# A minibinder for a Peptoniphilaceae ABC transporter ATP-binding protein

The target is an ABC transporter ATP-binding protein from Peptoniphilaceae, or possibly one domain of it.

Target sequence: MSGGELQMVLIARALISDPSLIILDEPESGLDFKNQLKIISLIKKLSKVDNISVIINTHYPAHALEISDKCLMLMGNARHKIGKTSDIICKENMKEAFGVEVILEKIKKYEKEYEAVIPIRIVED

Starting binder sequence: GEIIVGLLRPKKSLSDLSKEELKKLVRRILREFSNVKRKNFYVVVIFPNHEILEFTVDLDEEN

Folding the sequences together gives this model.
């Protein structure tokens, strides 16, 4: 069983306990692109189940932009920023929290909008 | 349901938190984001090593 298949089985088994909140810690970690797309699709389906909330801890800002409405970003020194995901994932915050400069692009294709976050350089102090 | 995302700095994983620290973080997130009127949540956490942790949180408890 692949790591992606195992991850999806574990999510399905967690639903048996009838949770009100599911927390996924780096659920796409170590997966190829195909399985990343499958796990993102599953998470979107979970968000539509009544009375279930989802929190995702992710290293992939583009995934957060695709699936979440709200974001908490840890900035260091016990500071955080909280709000709408599209407001929180911005050049300034990526620089402050992660020490990287990024390009943010919206790409309109196939009657859908995609958001890309492209890290281009490490920011020096 | 509502999806809430926490972006952690590279060195920090949820697996580094004790159960009590994780509960406090979850209460904070839920207090900030939840429009749900419920105060008690049954929580399932799935970690990248495929371990599972289950607990309840009550939003009326202190941190």

All structures and binding effects here are model predictions, and experiments might show otherwise.

## The binder's paired strands and their flanks

The first step makes the mutations L7M, Y42W and I46P, and their predicted effect is to reduce binding sharply. In the binder's first strand, Met7 keeps Leu7's hydrophobic pocket, lined by target Cys71, Met73 and Ile89. In the second strand, Trp42 preserves the backbone bonds, but Pro46 loses those to target Ile23 and Asp25. Proline has no amide hydrogen to donate, making it the likeliest culprit.

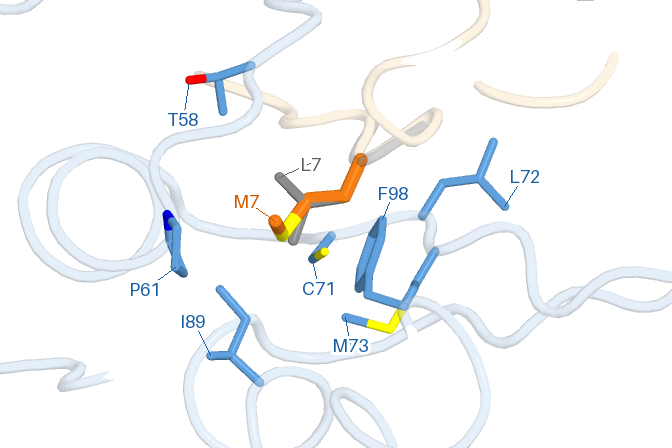
L7M, with the old side chain in gray, the new one in orange, and target residues including Cys71, Met73 and Ile89 in blue. Each close-up shows one of several predicted models, with close polar atoms joined by dashes; some don't hold up in repeat predictions, and the text doesn't count them.

Following V5I, L8I and H50G, the target is expected to be bound about as well as by the running best, still the starting design. The first strand slips by one residue: Ile5 pairs with target Val54 and Ile56, and Ile8 enters the pocket Leu7 held. Gly50 gives up histidine's contacts with target Leu6 and Gln7. The strand apparently has two workable alignments, or registers.

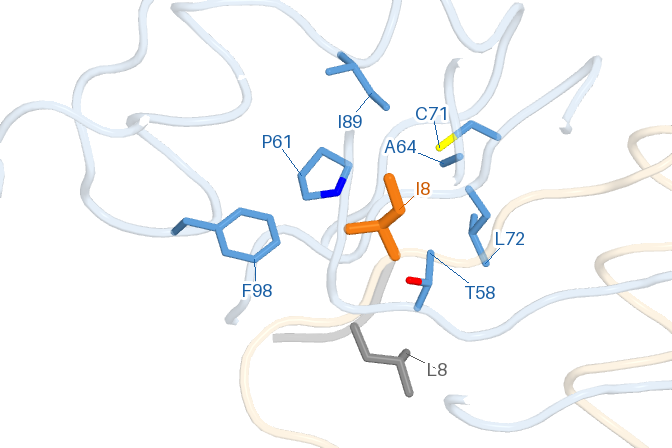
L8I near target Cys71, Ile89 and Phe98, with the old binder laid onto the new pose.

Together, E2Q, L30V, F33H and E54I probably impair binding severely. Gln2 loses the salt bridge to target Lys70, and the shorter Val30, in the binder's helix, hardly reaches target Leu21. His33 keeps target Ile82 but leaves Lys70 and Cys71, while Ile54 makes no lasting contact. Lost charge pairing and thinner packing may both contribute.

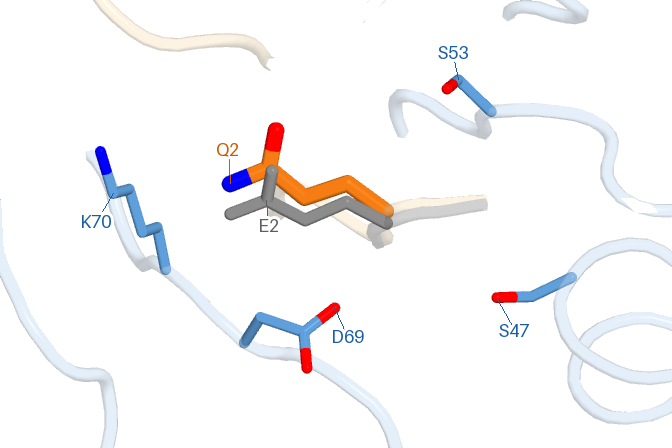
E2Q beside target Asp69 and Lys70.

For I3Y, E32D, Y42F and P48Q, the predicted binding verdict is steady. Tyr3 stays against target Ser47 but leaves Ile67 and Ser68. Asp32 and Phe42 preserve their predecessors' contacts, suggesting that the binder's Tyr42 hydroxyl is dispensable. Gln48 adds hydrogen bonds to target Asp25, Glu26 and Ser29, with no net benefit to the set.

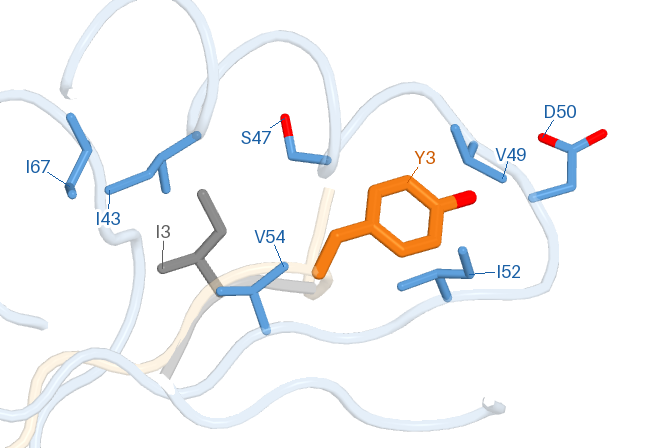
I3Y among target Ser47, Val54 and Ile67.

The binder with R9Q, S15K, F41H and H50Y roughly matches the running best in predicted binding. Gln9 gains a backbone bond to target His59, His41 bonds to target Ser20, and Lys15 remains peripheral. Tyr50 lies along the target helix bearing Gly3, Leu6, Gln7 and Leu10. With glycine also tolerated, binder position 50 appears undemanding.

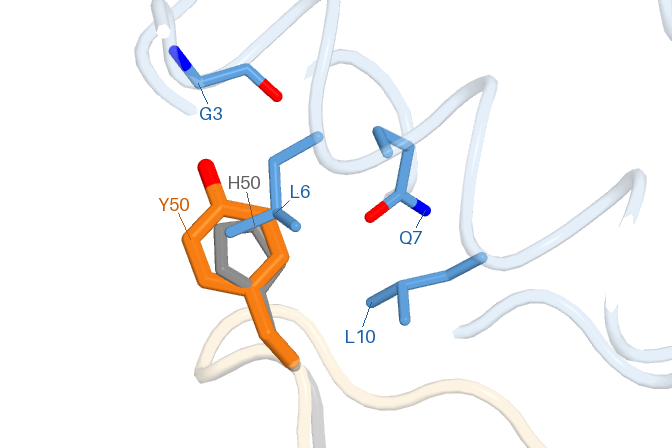
H50Y against target Gly3, Leu6, Gln7 and Leu10.

On the predictions, V5I, L8E, R28Q and F41D seem to hurt binding badly. Ile5 here keeps the original register and valine's contacts, while Gln28 loses only a faint touch on target His80. Glu8 and Asp41 hydrogen-bond to target Asn57 and Ser20, respectively. Both replace hydrophobic side chains with carboxylates, and stripping water from these may cost more than the bonds repay.

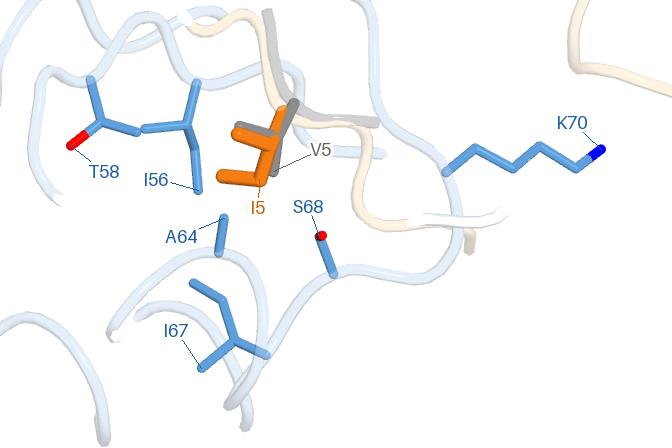
V5I among target Ile56, Thr58, Ala64 and Ser68.

## The first strand and the loop after it

What E2T, L7R and L14K do, in the model, is weaken binding greatly. Arg7 abandons the pocket and the backbone pairing with target Leu72, touching only Phe98, plausibly because a charge is unwelcome among those nonpolar side chains. Thr2 also forfeits the salt bridge to target Lys70, and Lys14 loses leucine's hold on target Asp25 and Asn57.

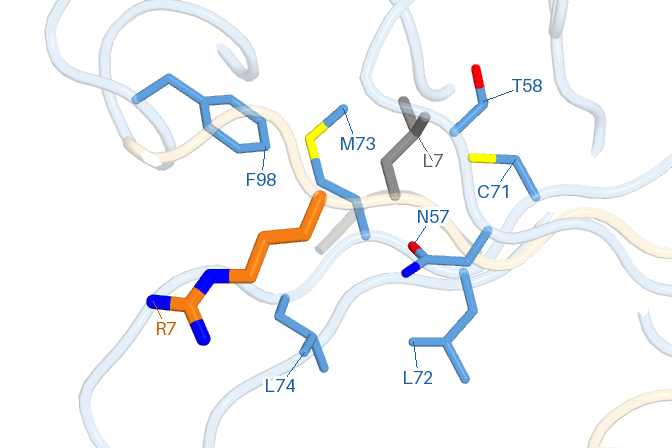
L7R with target Cys71, Leu72, Met73 and Phe98.

After I3F, V5I, P10K and V43T, the target should be bound better, by prediction, and this design becomes the running best. The first strand shifts register: Phe3 packs against target Leu21 and Ser53, Ile5 pairs with target Val54 and Ile56, and Leu8 takes over the pocket. Lys10 only grazes target Phe98, and Thr43 retains valine's contacts. A similar shift was neutral earlier, so the aromatic packing may matter, though no mutation is tested alone.

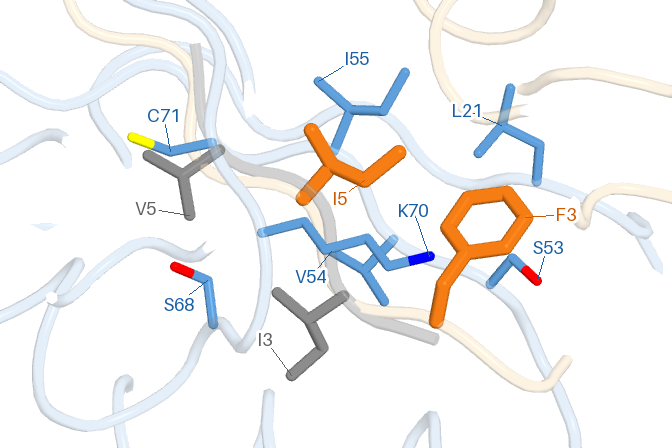
I3F and V5I near target Leu21, Ser53, Val54 and Ile55.

## The face around target Leu21, Ile23 and Asp25

The combination S13T, V26R, F41T and I52N probably damages binding heavily. The model cannot place this binder reliably, so its new contacts are unknown. In the running best, Ser13 bonds to target Asp25, Phe41 covers target Ser20 and Leu21, and Ile52 brushes target Leu10. Val26 lies near target Leu21, Ile23 and Ile55, where a long, charged arginine could be hard to accommodate.

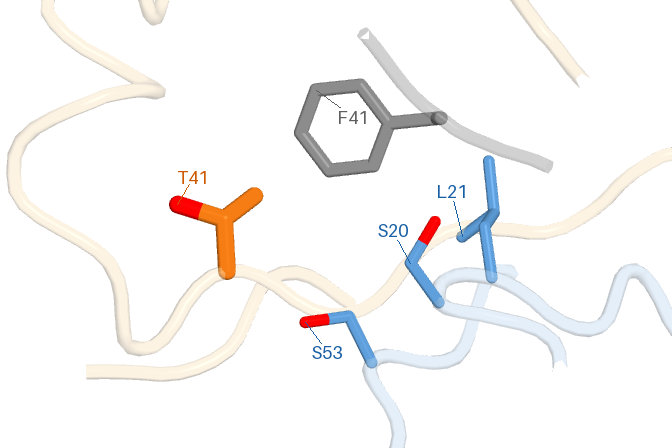
F41T near target Ser20, Leu21 and Ser53, with the variant laid onto the earlier design's pose.

With I5T, L14Q, I46L and F47V, the computed verdict on binding is much worsened. Again no trustworthy pose emerges. Before mutation, Ile5 and Ile46 pair with target strands, and Leu14 and Phe47 rest against target Asp25. Making two of these polar and shrinking another could undermine the interface or the binder's own fold.

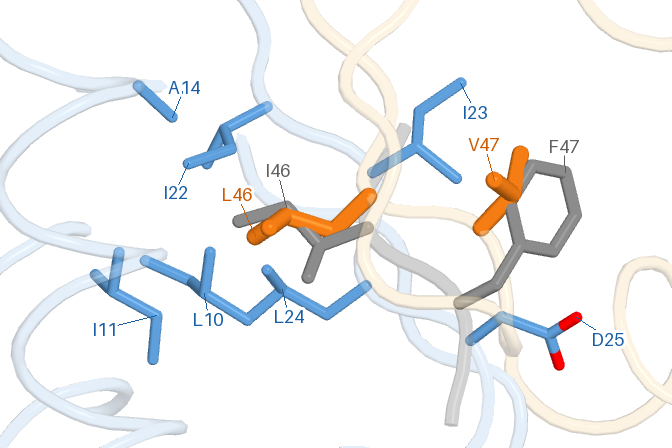
I46L and F47V with target Leu10, Ile11, Ile23 and Asp25.

The binder carrying E32D, I46L and P48L is predicted to fall far short of the running best. Asp32 and Leu48 still touch target Ile82 and Asp25, respectively. Leu46, however, loses its backbone bonds and its packing on target Leu10, Ile11 and Leu24, retaining only a contact with Ile23. The end of the second strand seems to peel away, whether through leucine's different branching or the loss of the rigid Pro48.

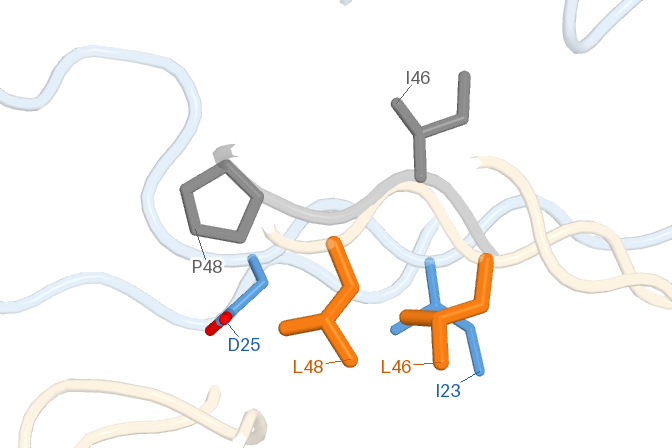
I46L and P48L beside target Ile23 and Asp25, with the old binder laid onto the new pose.

## The groove between target Ile56 and Leu72

In the model, G6A, R9A and K12L appear to help binding, and they are carried into the running best. Ala6 keeps glycine's backbone bonds to target Lys70 and Leu72 and adds a methyl group against Ala64. Ala9 still touches target Leu74, while Leu12 packs on target Asn57 and bonds to it through the backbone. A snugger groove, a stiffer strand and a less charged loop could each contribute.

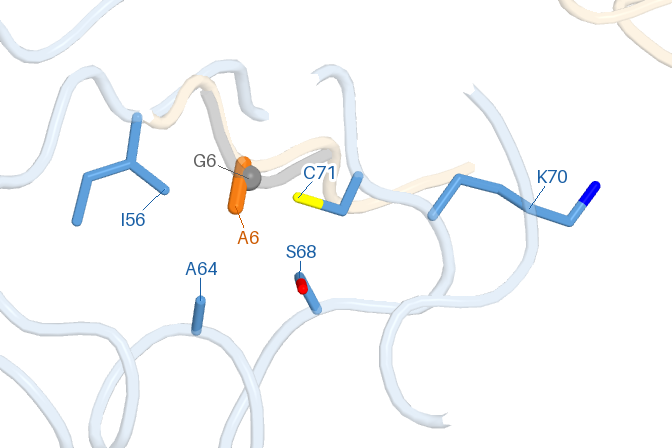
G6A among target Ile56, Ala64, Ser68 and Cys71.

The expected effect of L8A, L12K and S15T is to reduce binding. Ala8 keeps its backbone pairing but reaches only target Met73, losing Thr58, Pro61, Cys71 and Ile89. Lys12 lets go of target Asn57, and Thr15 stays marginal. The underfilled pocket is a likely cause, though reversing K12L may add to it.

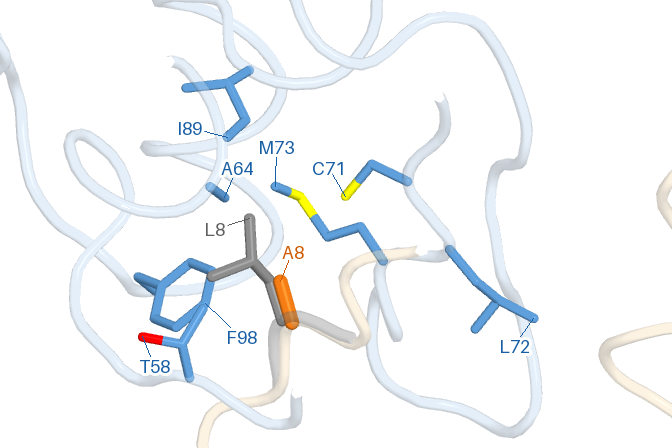
L8A with target Thr58, Cys71, Met73 and Ile89.

Following I5M, A6Y, V26I and F41S, the target is predicted to be held less well than by the running best. Tyr6 spreads across target Ile56, Thr58, His63, Ala64, Ile67 and Ser68, and Met5 and Ile26 also add packing. Ser41 trades its contact with target Leu21 for a bond to Ser20. The added contacts do not explain the decline, but a bulky ring may strain the groove, as binder Gly1 and Glu2 lose hydrogen bonds.

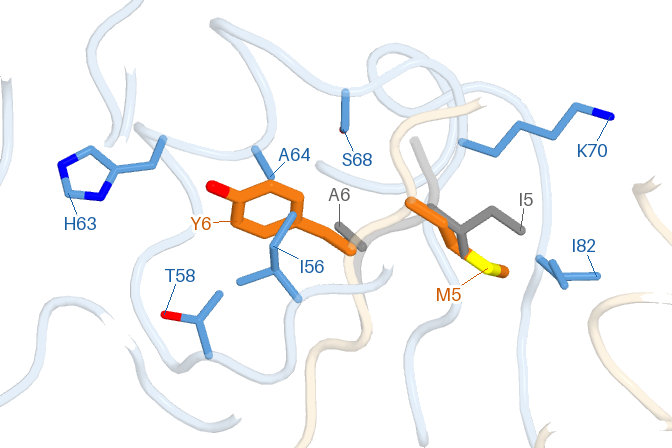
A6Y and I5M among target Ile56, His63, Ala64, Lys70 and Ile82.

## The second strand and the binder's N-terminal segment

The set K10E, Y42P, V44S and I46V probably makes little difference to binding. Glu10 touches target Phe98 as lysine did. Pro42, Ser44 and Val46 all maintain backbone pairing with the target strand, although Val46 no longer reaches target Leu10 or Ile11. Ser44 adds hydrogen bonds to target Ala14 and Ser17. The pairing appears to matter more here than the particular side chains.

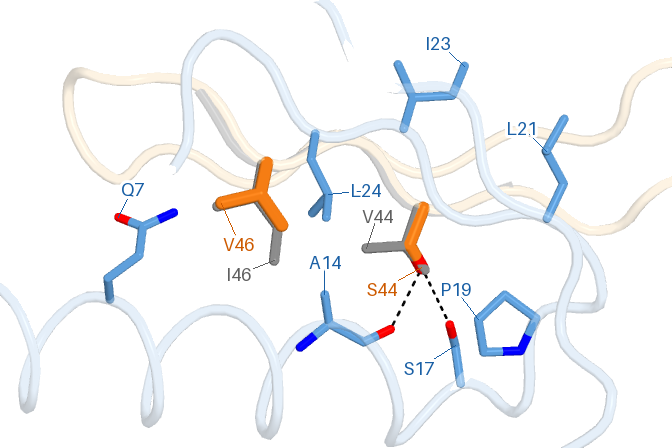
V44S and I46V near target Ala14, Ser17, Ile23 and Leu24.

For I4E, Y42Q, V44M and I46M, the modelled verdict is that binding holds about steady. Glu4 forms a salt bridge with target Lys48 but sits near the like-charged Asp69, effects that may cancel. Gln42, Met44 and Met46 preserve the second strand's backbone bonds, and the flexible methionines pack against target Ala14 and Leu10, respectively.

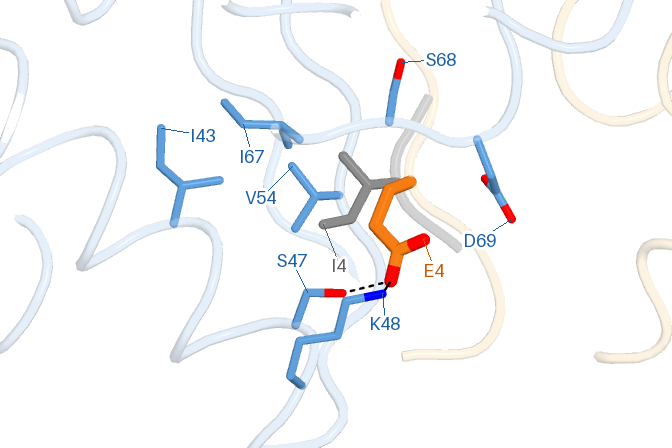
I4E among target Ser47, Lys48 and Asp69.

The binder with I5E, Y42M and V44L is computed to underperform the running best by a wide margin. It docks differently: Glu5 loses its pairing with target Val54 and Ile56, while Met42 and Leu44 occupy the pocket and groove that the first strand held. Since positions 42 and 44 have tolerated other changes, the charge at position 5 is the leading suspect.

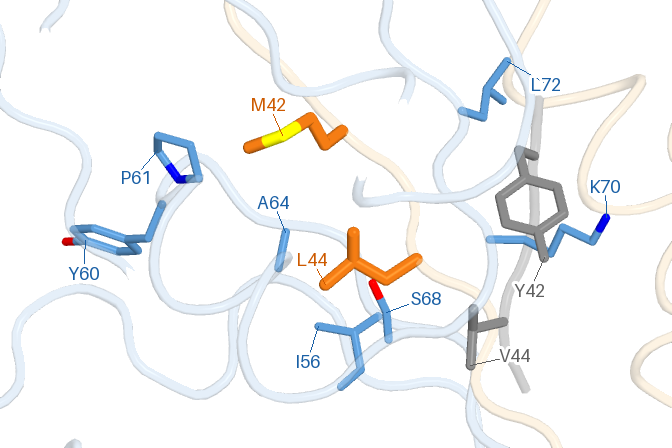
Y42M and V44L near target Ile56, Pro61 and Ala64, with the old binder laid onto the new pose.

G1A, E2R, L7N and L12N look, by prediction, very harmful to binding. Asn7 loses leucine's packing on target Ile55 and Asn57 and pairs with Leu74 instead. Ala1 moves to target Val54 and Arg2 to target Ser47 and Ile67, indicating a displaced strand. Asn12 hardly meets target Asn57. Replacing both leucines with polar residues may remove anchors that set the register.

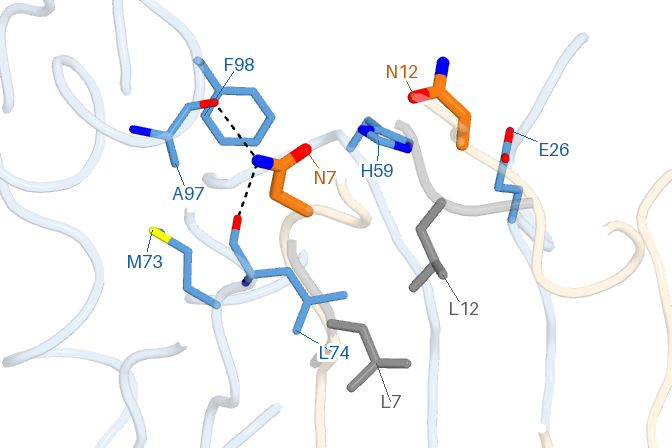
L7N and L12N near target His59, Leu74 and Phe98, with the old binder laid onto the new pose.

What L12S, R38Y and T43W do, according to the model, is cut binding steeply. Ser12 hydrogen-bonds to target Asn57 but no longer packs on it, and Tyr38 loses arginine's contact with target Ser20. Trp43 keeps target Leu21 but loses Ile23, perhaps because it is too large for a site that accepts valine and threonine.

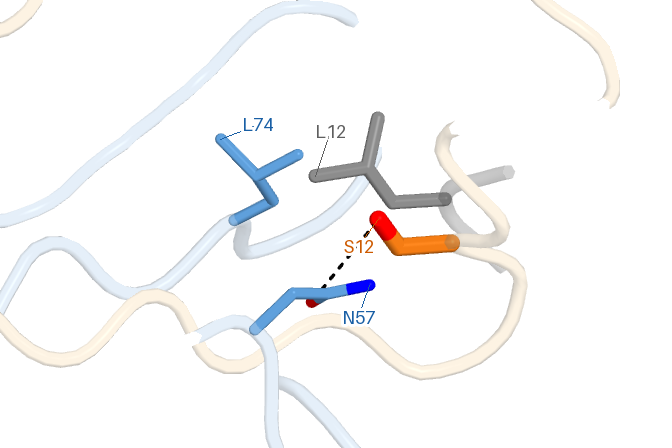
L12S beside target Asn57 and Leu74.

## The whole interface

The best design overall combines I3F, V5I, P10K and V43T with G6A, R9A and K12L. It is predicted to bind far better than the starting design, with a confidently modelled interface.

Final binder sequence: GEFIIALLAKKLSLSDLSKEELKKLVRRILREFSNVKRKNFYTVVIFPNHEILEFTVDLDEEN

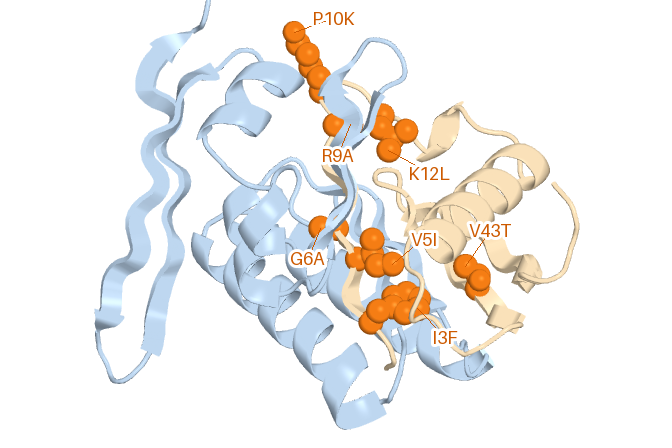
The final complex, with the target in pale blue, the binder in pale orange and side chains that differ from the start as orange spheres.

The predictions favor a binder that completes the target's sheet through backbone pairing. Binder residues 3 to 8 run between target Val54 to Thr58 and Asp69 to Leu74, while residues 42 to 46 follow target Ser20 to Asp25.

In the first strand, they favor phenylalanine at position 3, hydrophobic side chains at 5 and 7, a small alanine at 6, and a leucine-sized residue at 8 to fill the pocket of target Cys71, Met73 and Ile89. The best design also sets Leu12 against target Asn57, and Phe41 and a compact Thr43 against target Leu21. Binder positions 4, 10, 42, 44 and 50 are more forgiving, and position 46 accepts isoleucine, valine or methionine.

Since mutations always come in groups, the cautions are inferences. The predictions disfavor charges at binder positions 5, 7 and 8, bulky rings at 6 and 43, and proline or leucine at 46. Extra hydrogen bonds or packing seem to offer little when they come at the expense of strand pairing or a hydrophobic anchor.